Student: Which surface does this 77-residue minibinder cover on its target, a DUF3304 domain-containing protein from Thermomonas?

Target: MKPLRTAATLLASTLLCACQTPMSNERNFGPYPGAPNIDRRYTGTVADWPLFFIRHHFSTQCFDTQYCRVKYGSVPAEDRKPTGSIESVGRHYPAILTQAKRIGIDNFAGPVVIDWNSKDGTALHAEIDFDKLFKDRLVPIPPTVKREDIPELINISEPTIVVEVVDRTVNVYTSTHIPMKEEQIPGNRYSDFNDDLVRVFTRTY

Starting binder: MLTEEELKKDLKKLIEKGDFELADSVFKRLFSYPEFARPKKSYKEIITEELGVSEEDYEAFKNYLKENFSPYAIYLD

Predicted starting complex, target first:
């Protein structure tokens, strides 16, 4: 009798997992990933959930490096002089991360190639394949944002993909403009949106 | 909820008053509207020609956003 009750519990868990995966991904997905989309104005509204992206923006920042070169597509970003710490940026962190350097990039411009020297001068190399990292093309949503927090008929923007290098660590975030029903800053009637960073990759070398 | 036209009127007023912190908030908020997020004109043309903000006030707003690391400063280049 006890083993049969345990088996029933396992069956219930299996059913819940199966119900969560397939049904929501296909509704408003454009052509295939990387293809031109006829309407490139936005990723959609909550009616299109889950949201997919076919374009993005790109930003990069290096901290605590002696040399740092981040290449995405044909245009590298390069810091030939030592970069400061996150603490040295003070109140402008994390806002400095999301100041886009390139906008309106079709998914995807090849791998991100990072060649840098850490704070102690160690030579390091990384490659990050956005095609693999974002293989589902889903817009990352901050875990604090619920679907019911978002107005029904207002556009959710394309993400900015951020590559941050800190000493020996590479982080990738996204920031997406998400309209919100409520003010996020009390007393600011224009603060009814969220663009918080979502970390989608981290590795220390 | 503020409409795109209400936000544009507020953007003009705030830029002309030099309240660039709130103007940045309004500018960010406008990107919720697809026609503003993917305009057929430059943002400079929208702000100076459509909204009637002077070139001097536009440049002051742009410089403020750059100096303060607004995520949206690049759109004003």
């Amino acid at each position: 009798m006890k083993p049969l009750r345990t088996a029933a519990t396992l069956l219930a868990s299996t059913l819940l997992c199966a119900c969560q995966t397939p049904m929501s991904n296909e509704r408003n997905f454009g052509p295939y990933p990387g293809a031109p989309n006829i309407d490139r104005r936005y990723t959609g509204t909550v009616a299109d959930w889950p949201l997919f992206f076919i374009r993005h923006h790109f930003s990069t920042q290096c901290f605590d490096t002696q040399y740092c070169r981040v290449k995405y597509g044909s245009v590298p970003a390069e810091d030939r002089k030592p970069t400061g710490s996150i603490e040295s940026v003070g109140r402008h962190y994390p806002a400095i991360l999301t100041q886009a350097k390139r906008i309106g990039i079709d998914n995807f411009a090849g791998p991100v190639v990072i060649d840098w020297n850490s704070k102690d001068g160690t030579a390091l190399h990384a490659e990050i394949d956005f095609d693999k990292l974002f293989k589902d093309r889903l817009v990352p949503i901050p875990p604090t944002v619920k679907r019911e927090d978002i107005p029904e008929l207002i556009n959710i923007s394309e993400p900015t993909i951020v590559v941050e290098v800190v000493d020996r660590t590479v982080n990738v975030y996204t920031s997406t403009h998400i309209p919100m029903k409520e003010e996020q800053i009390p007393g600011n009637r224009y603060s009814d949106f969220n663009d918080d960073l979502v970390r989608v990759f981290t590795r220390t070398y | 909820m503020l409409t795109e036209e209400e936000l544009k009127k507020d953007l003009k007023k705030l830029i002309e008053k030099g309240d660039f912190e709130l103007a940045d908030s309004v500018f960010k908020r406008l990107f919720s509207y697809p026609e503003f997020a993917r305009p057929k004109k430059s943002y400079k043309e929208i702000i100076t020609e459509e909204l009637g903000v002077s070139e001097e006030d536009y440049e002051a707003f742009k410089n403020y956003l750059k100096e303060n690391f607004s995520p949206y400063a690049i759109y004003l280049d």

Tutor: It covers mostly loops, including the target's Arg189 to Phe193 and His92 to Ala100, along with strand residues such as Ile103 and His177. All structures and binding effects here are computed, and would need confirming by experiment.

Student: In the first round, is R29Q + E35M deleterious to binding? Binder Arg29 forms a salt bridge with target Asp192, while Glu35 only grazes target Arg41.

Tutor: Yes, it is predicted to be severely deleterious. The binder can no longer be placed reliably. Losing the charge pair is a plausible cause, though neither mutation is tested alone.

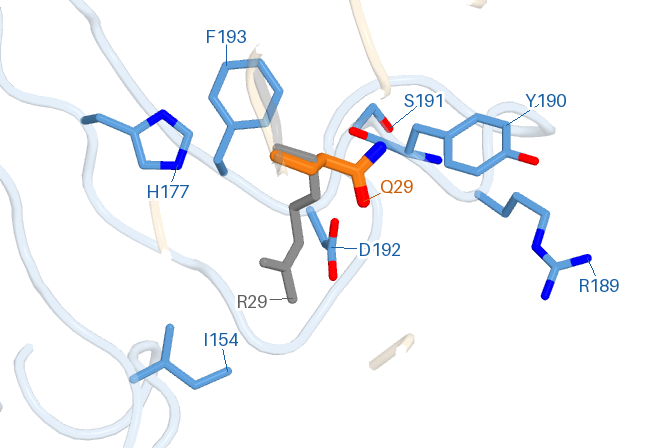
R29Q overlaid on the earlier pose, with the old side chain gray, the new one orange and target residues, including Asp192, blue. Each close-up shows one of several predicted models, with close polar atoms joined by dashes; the discussion ignores those that don't recur across predictions.

Student: Suppose someone swaps in S25W + A37S. Is that an upgrade? Ser25 brushes target Asn188, Tyr190 and Phe193, and Ala37 has no lasting contact.

Tutor: Yes, a large predicted upgrade, and it becomes the baseline. Trp25 lies against those three target residues plus Ile185 and Ser191. Its broad indole probably fills space that serine leaves empty. Ser37 makes no lasting contact here, but its share cannot be separated.

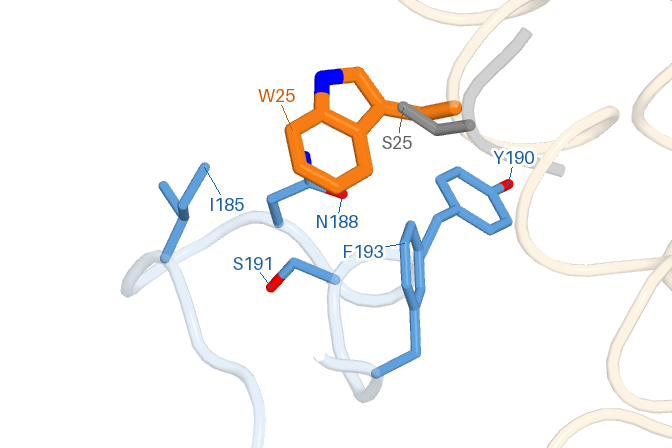
S25W beside target Ile185, Asn188, Tyr190, Ser191 and Phe193.

Student: Before I put W25F on the order sheet, does changing the ring on that same target loop hurt binding?

Tutor: Yes, predicted binding suffers badly. Phe25 keeps the other contacts but loses target Asn188, and the binder shifts position. Aromatic character alone seems insufficient without the reach of tryptophan.

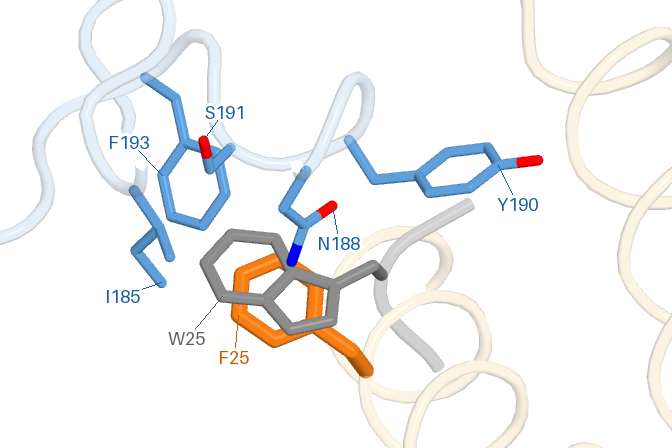
W25F with target Ile185, Asn188, Tyr190 and Phe193.

Student: Assess whether F69G damages binding. Phe69, in a binder loop, rests against target His92, Ile96 and Gln99.

Tutor: It does; modelled binding weakens. Gly69 merely skims target Ala95, Ile96 and Gln99. Removing the ring probably uncovers this partly hydrophobic patch and may loosen the binder loop.

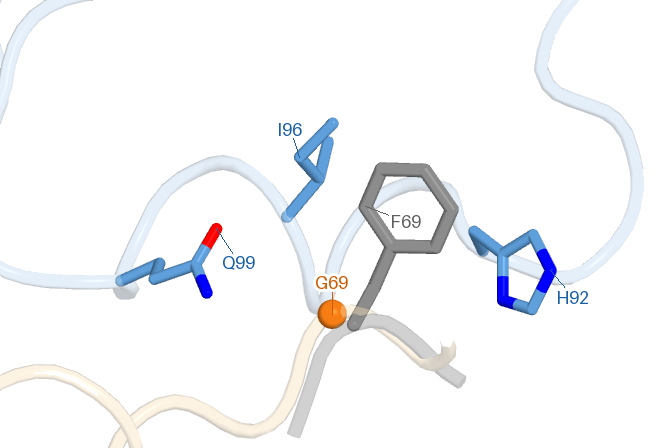
F69G near target His92, Ile96 and Gln99.

Student: What consequence does K28H have? Lys28, on the binder's second helix, leans on target Phe193.

Tutor: Binding is expected to weaken. His28 still touches Phe193, so the contacts offer no clear explanation. Perhaps lysine's flexible hydrocarbon stretch fits the ring better.

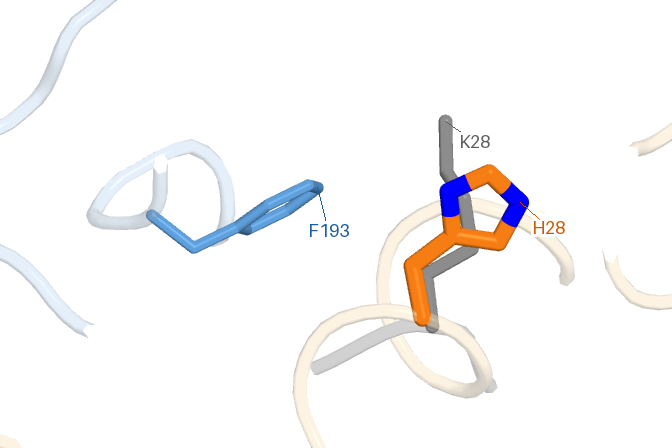
K28H next to target Phe193.

Student: Is K66T + N68T deleterious? On the binder's fourth helix, Lys66 just reaches target Gln99, and Asn68 grazes target Arg91 and His92.

Tutor: No, it is predicted to be about neutral, and the baseline stays. The threonines lightly touch target Gln99 and His92. Elsewhere, binder Glu35 gains a salt bridge to target Arg41, and binder Tyr72 loses its hydrogen bond to target His177. Both mutated positions appear peripheral.

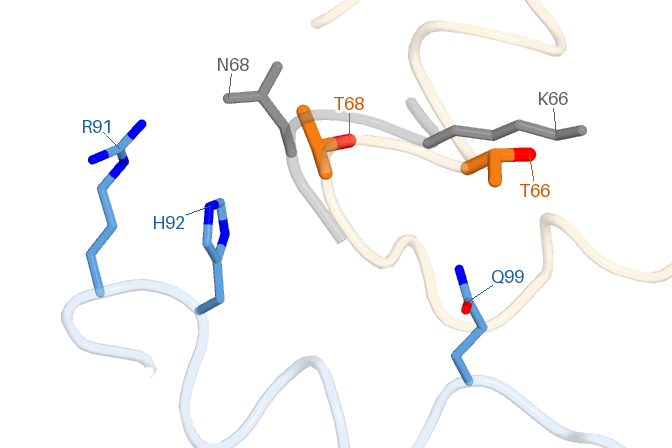
K66T + N68T with target Arg91, His92 and Gln99.

Student: Would P34V + R38V + Y72W + I74L be an upgrade? In order, these binder loop residues touch target Asn155, hydrogen-bond to the Arg41 backbone, hydrogen-bond to His177 and rest on Ile103.

Tutor: No, a steep predicted downgrade, with the binder shifting. Val38 has no stable partner, Val34 and Trp72 only brush target Arg41 and Lys101 respectively, and Leu74 moves to target Ala100. The lost hydrogen bonds may matter, but no single mutation can be blamed.

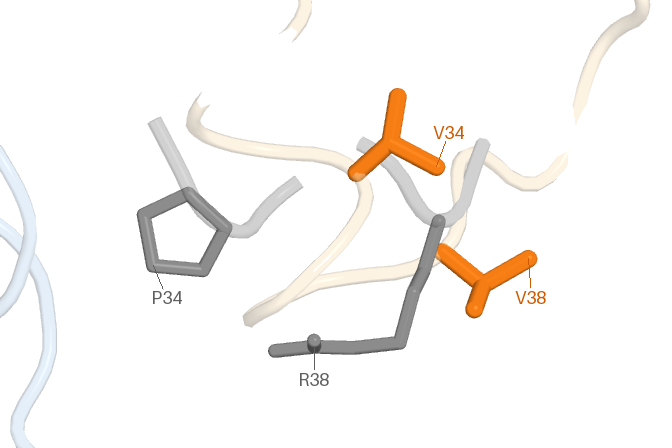
R38V and P34V, with the old binder overlaid on the new pose.

Student: Before I order W25H, does it hurt? The baseline's Trp25 covers target Ile185, Asn188, Tyr190, Ser191 and Phe193.

Tutor: Yes, computed binding falls sharply. His25 hydrogen-bonds to target Asn188 but keeps close packing only with Phe193. A polar bond apparently cannot repay the lost coverage.

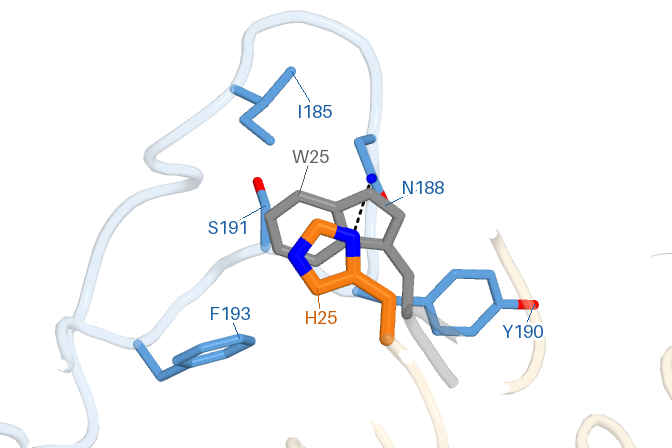
W25H among target Ile185, Asn188, Tyr190 and Phe193.

Student: Assess whether P71K damages binding. Binder loop residue Pro71 sits against target Thr98, and its backbone hydrogen-bonds to target Lys101.

Tutor: It doesn't; predicted binding improves, making this the baseline. Lys71 keeps the Thr98 contact and hydrogen-bonds to target Ser175. Its long chain likely supplies packing while delivering an amine to a hydroxyl beyond proline's reach.

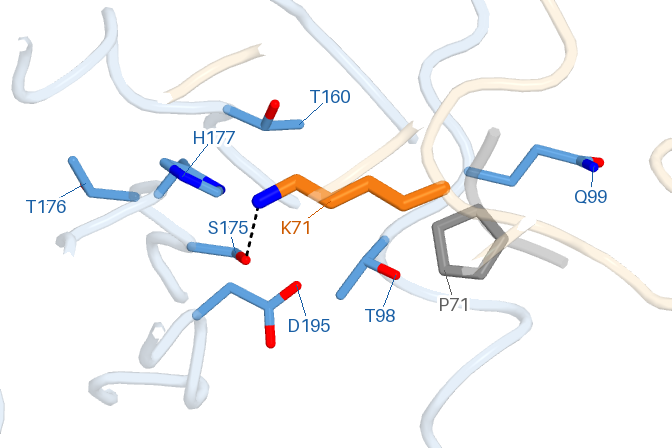
P71K with target Thr98, Ser175 and Asp195.

Student: What does M1L + K28W do to binding? Met1 contacts target Ile154, and Lys28 still lies on target Phe193.

Tutor: Binding becomes much weaker in the prediction. Both replacements keep those partners, but binder Lys71 loses target Thr98 and Ser175. A bulky Trp28 might disturb the fit nearby, although Leu1 could also contribute.

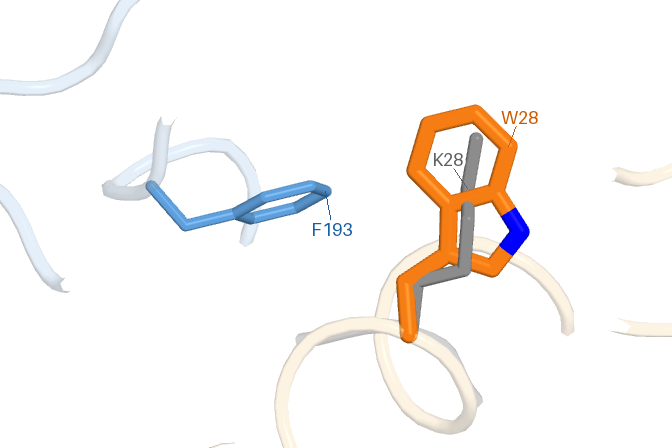
K28W beside target Phe193.

Student: Is E49K + F69Y + I74F + Y75F deleterious? Glu49, on the binder's third helix, has no regular partner. Phe69 touches target His92 and Ile96, Ile74 spans target Ala100 to Ile103, and Tyr75 touches target Ile103 and hydrogen-bonds to His57.

Tutor: No, it is predicted to be advantageous, and all four enter the baseline. Tyr69 adds target Ala95 and Gln99, Phe74 lies on target Gln99 and Lys101, and Phe75 rests against target His57 and Ile103. Lys49 finds no partner. Better aromatic packing may explain the gain, but credit belongs to the set.

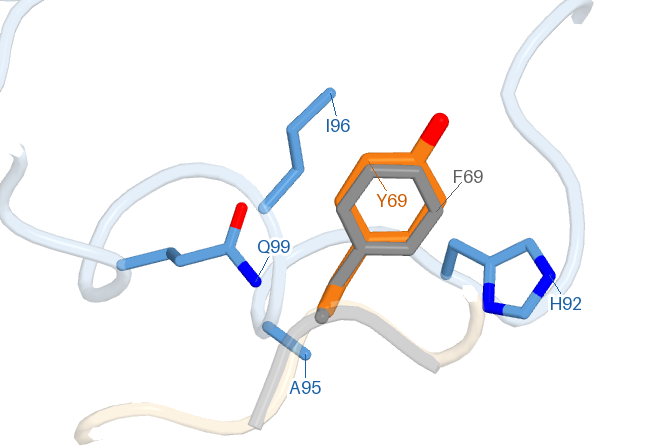
F69Y with target His92, Ala95, Ile96 and Gln99.

Student: Suppose W25D + K71P goes in. Is that an upgrade? Trp25 now covers target Ile185, Tyr190, Ser191 and Phe193, while Lys71 meets target Thr98 and Ser175.

Tutor: No, a predicted downgrade. Asp25 hydrogen-bonds to target Asn188 and touches Tyr190, while Pro71 makes a backbone hydrogen bond with target Ala100. Earlier rounds suggest that losing the indole and losing the lysine both count.

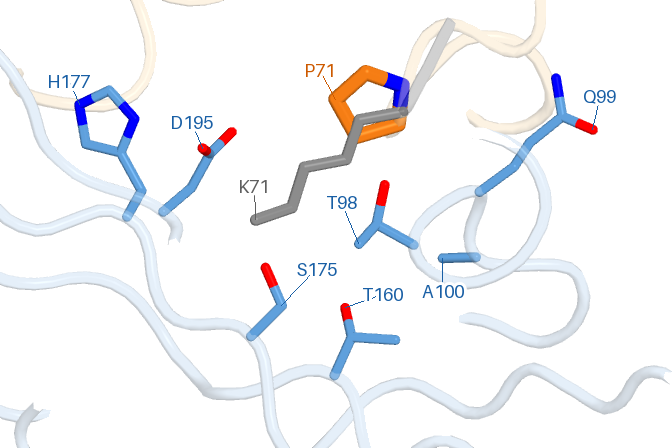
K71P near target Thr98, Ala100 and Ser175.

Student: Before M1W + W25F goes on the order sheet, does it hurt? Met1 rests on target Ile154, and Trp25 on that same loop patch.

Tutor: Yes, modelled binding suffers. Trp1 adds target Pro151, and Phe25 keeps the tryptophan's partners, so the contacts leave this unexplained. The earlier W25F result makes the smaller ring a suspect.

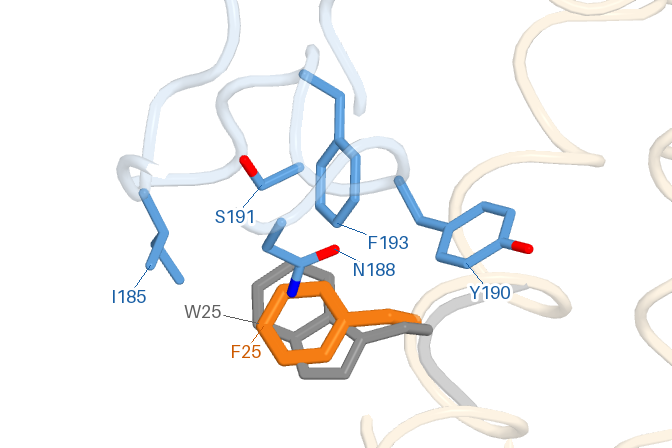
W25F beside target Ile185, Tyr190, Ser191 and Phe193.

Student: Assess whether Y69G damages binding. Tyr69 lies across target His92, Ala95, Ile96 and Gln99.

Tutor: It does; the predicted loss is large. Gly69 offers only a backbone hydrogen bond to target His92, and binder Ser32 loses its backbone bond to target Asn155. As with F69G, this patch seems to need a substantial side chain.

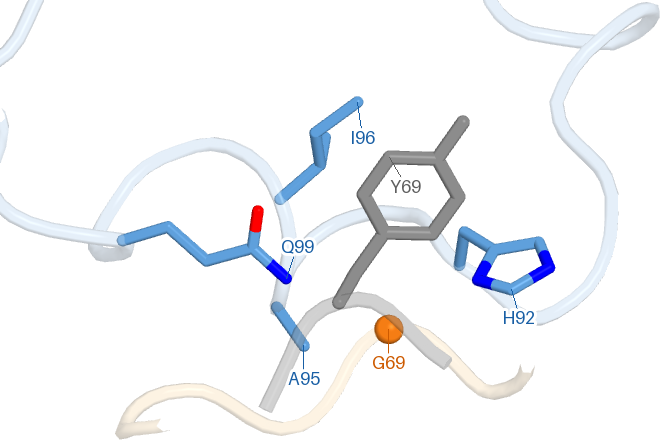
Y69G with target His92, Ala95, Ile96 and Gln99.

Student: What follows from R38L? Binder loop residue Arg38 now lies against target Tyr42 and Glu158.

Tutor: Binding is computed to be far weaker. Leu38 touches target Arg41 instead, and binder Lys28 and Ser32 lose backbone hydrogen bonds to the target. A long, positive side chain probably suits the neighbourhood of acidic Glu158 better than a hydrophobic one.

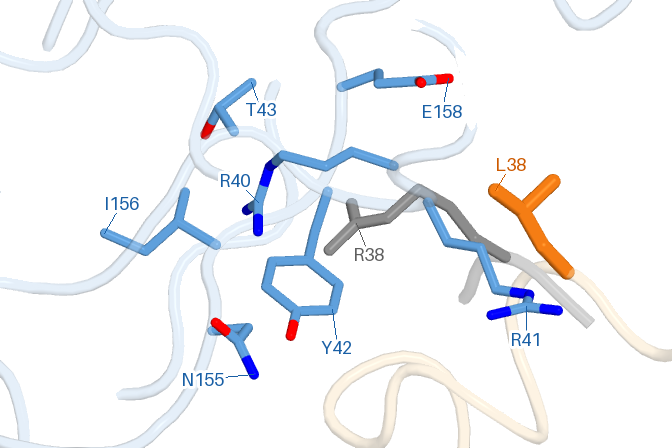
R38L among target Arg41, Tyr42 and Glu158.

Student: Is P34E + L65V + Y72R + A73V deleterious? Pro34 contacts target Thr43 and Asn155, and Tyr72 skims target Ser157 and His177. Ala73 rests on target Gln99, which Leu65 only grazes.

Tutor: Yes, strongly so in the prediction. No dependable bound arrangement emerges, so there are no new contacts to interpret. Losing proline's rigidity might unsettle the binder loop, but any of these mutations could be responsible.

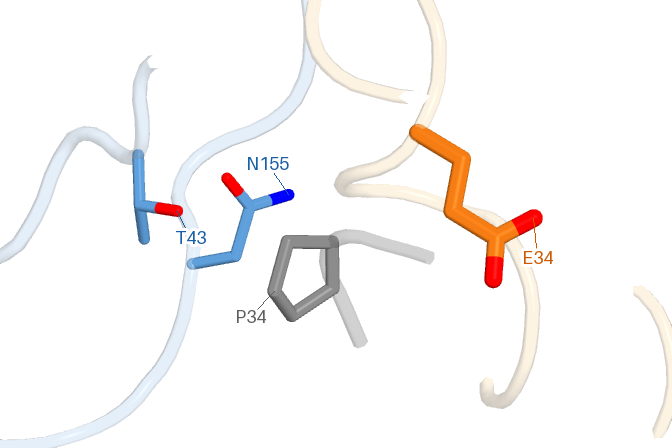
P34E overlaid on the earlier pose, near target Thr43 and Asn155.

Student: Would S32H + Y33N be an upgrade? Ser32, ending the binder's second helix, hydrogen-bonds to target Asn155 and His177 and touches Pro179. Tyr33 brushes target Asn155.

Tutor: No, an expected downgrade. His32 hydrogen-bonds to target Tyr42, Asn155 and Ser157 and lies against His177 and Pro179, while Asn33 grazes target Tyr42. Binder Lys28, however, loses its backbone bond to target His177. Small serine may simply fit better, though the two mutations are not separated.

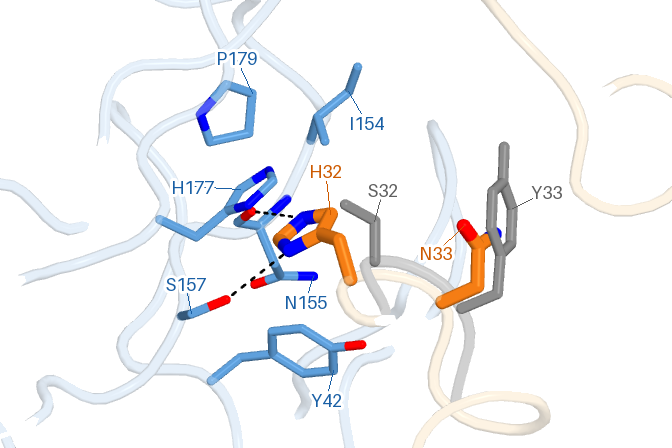
S32H + Y33N near target Tyr42, Asn155 and His177, with the old binder overlaid on the new pose.

Student: Which design is best overall?

Tutor: The one carrying S25W + A37S + E49K + F69Y + P71K + I74F + Y75F. It is predicted to bind far better than the start, with a confidently modelled interface.

Final binder: MLTEEELKKDLKKLIEKGDFELADWVFKRLFSYPEFSRPKKSYKEIITKELGVSEEDYEAFKNYLKENYSKYAFFLD

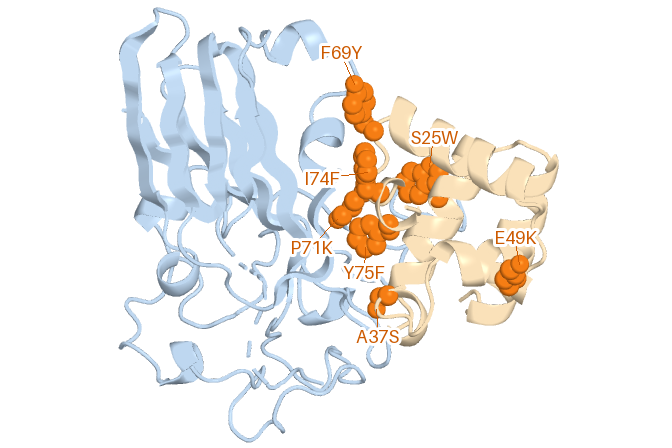
The final complex, with the target pale blue, the binder pale orange and side chains that differ from the start as orange spheres.

Student: So what does this target want from a binder?

Tutor: The predictions favor broad aromatic side chains on two target patches: binder Trp25 against Tyr190 and Phe193, and a ring at binder position 69 against His92 and Ile96. They also favor binder Lys71 reaching target Ser175. Binder Phe74 and Phe75 extend the packing, though their support comes only from a combined change.

Between those patches and toward the edge, they favor keeping binder Lys28 on target Phe193 and binder Arg38 near target Glu158. Less directly, they support binder Arg29 paired with target Asp192, and a small Ser32 beside target His177. They argue against smaller or polar replacements for Trp25, histidine at 28, leucine at 38 and glycine at 69. On this surface, a new hydrogen bond seems a poor trade for lost aromatic packing.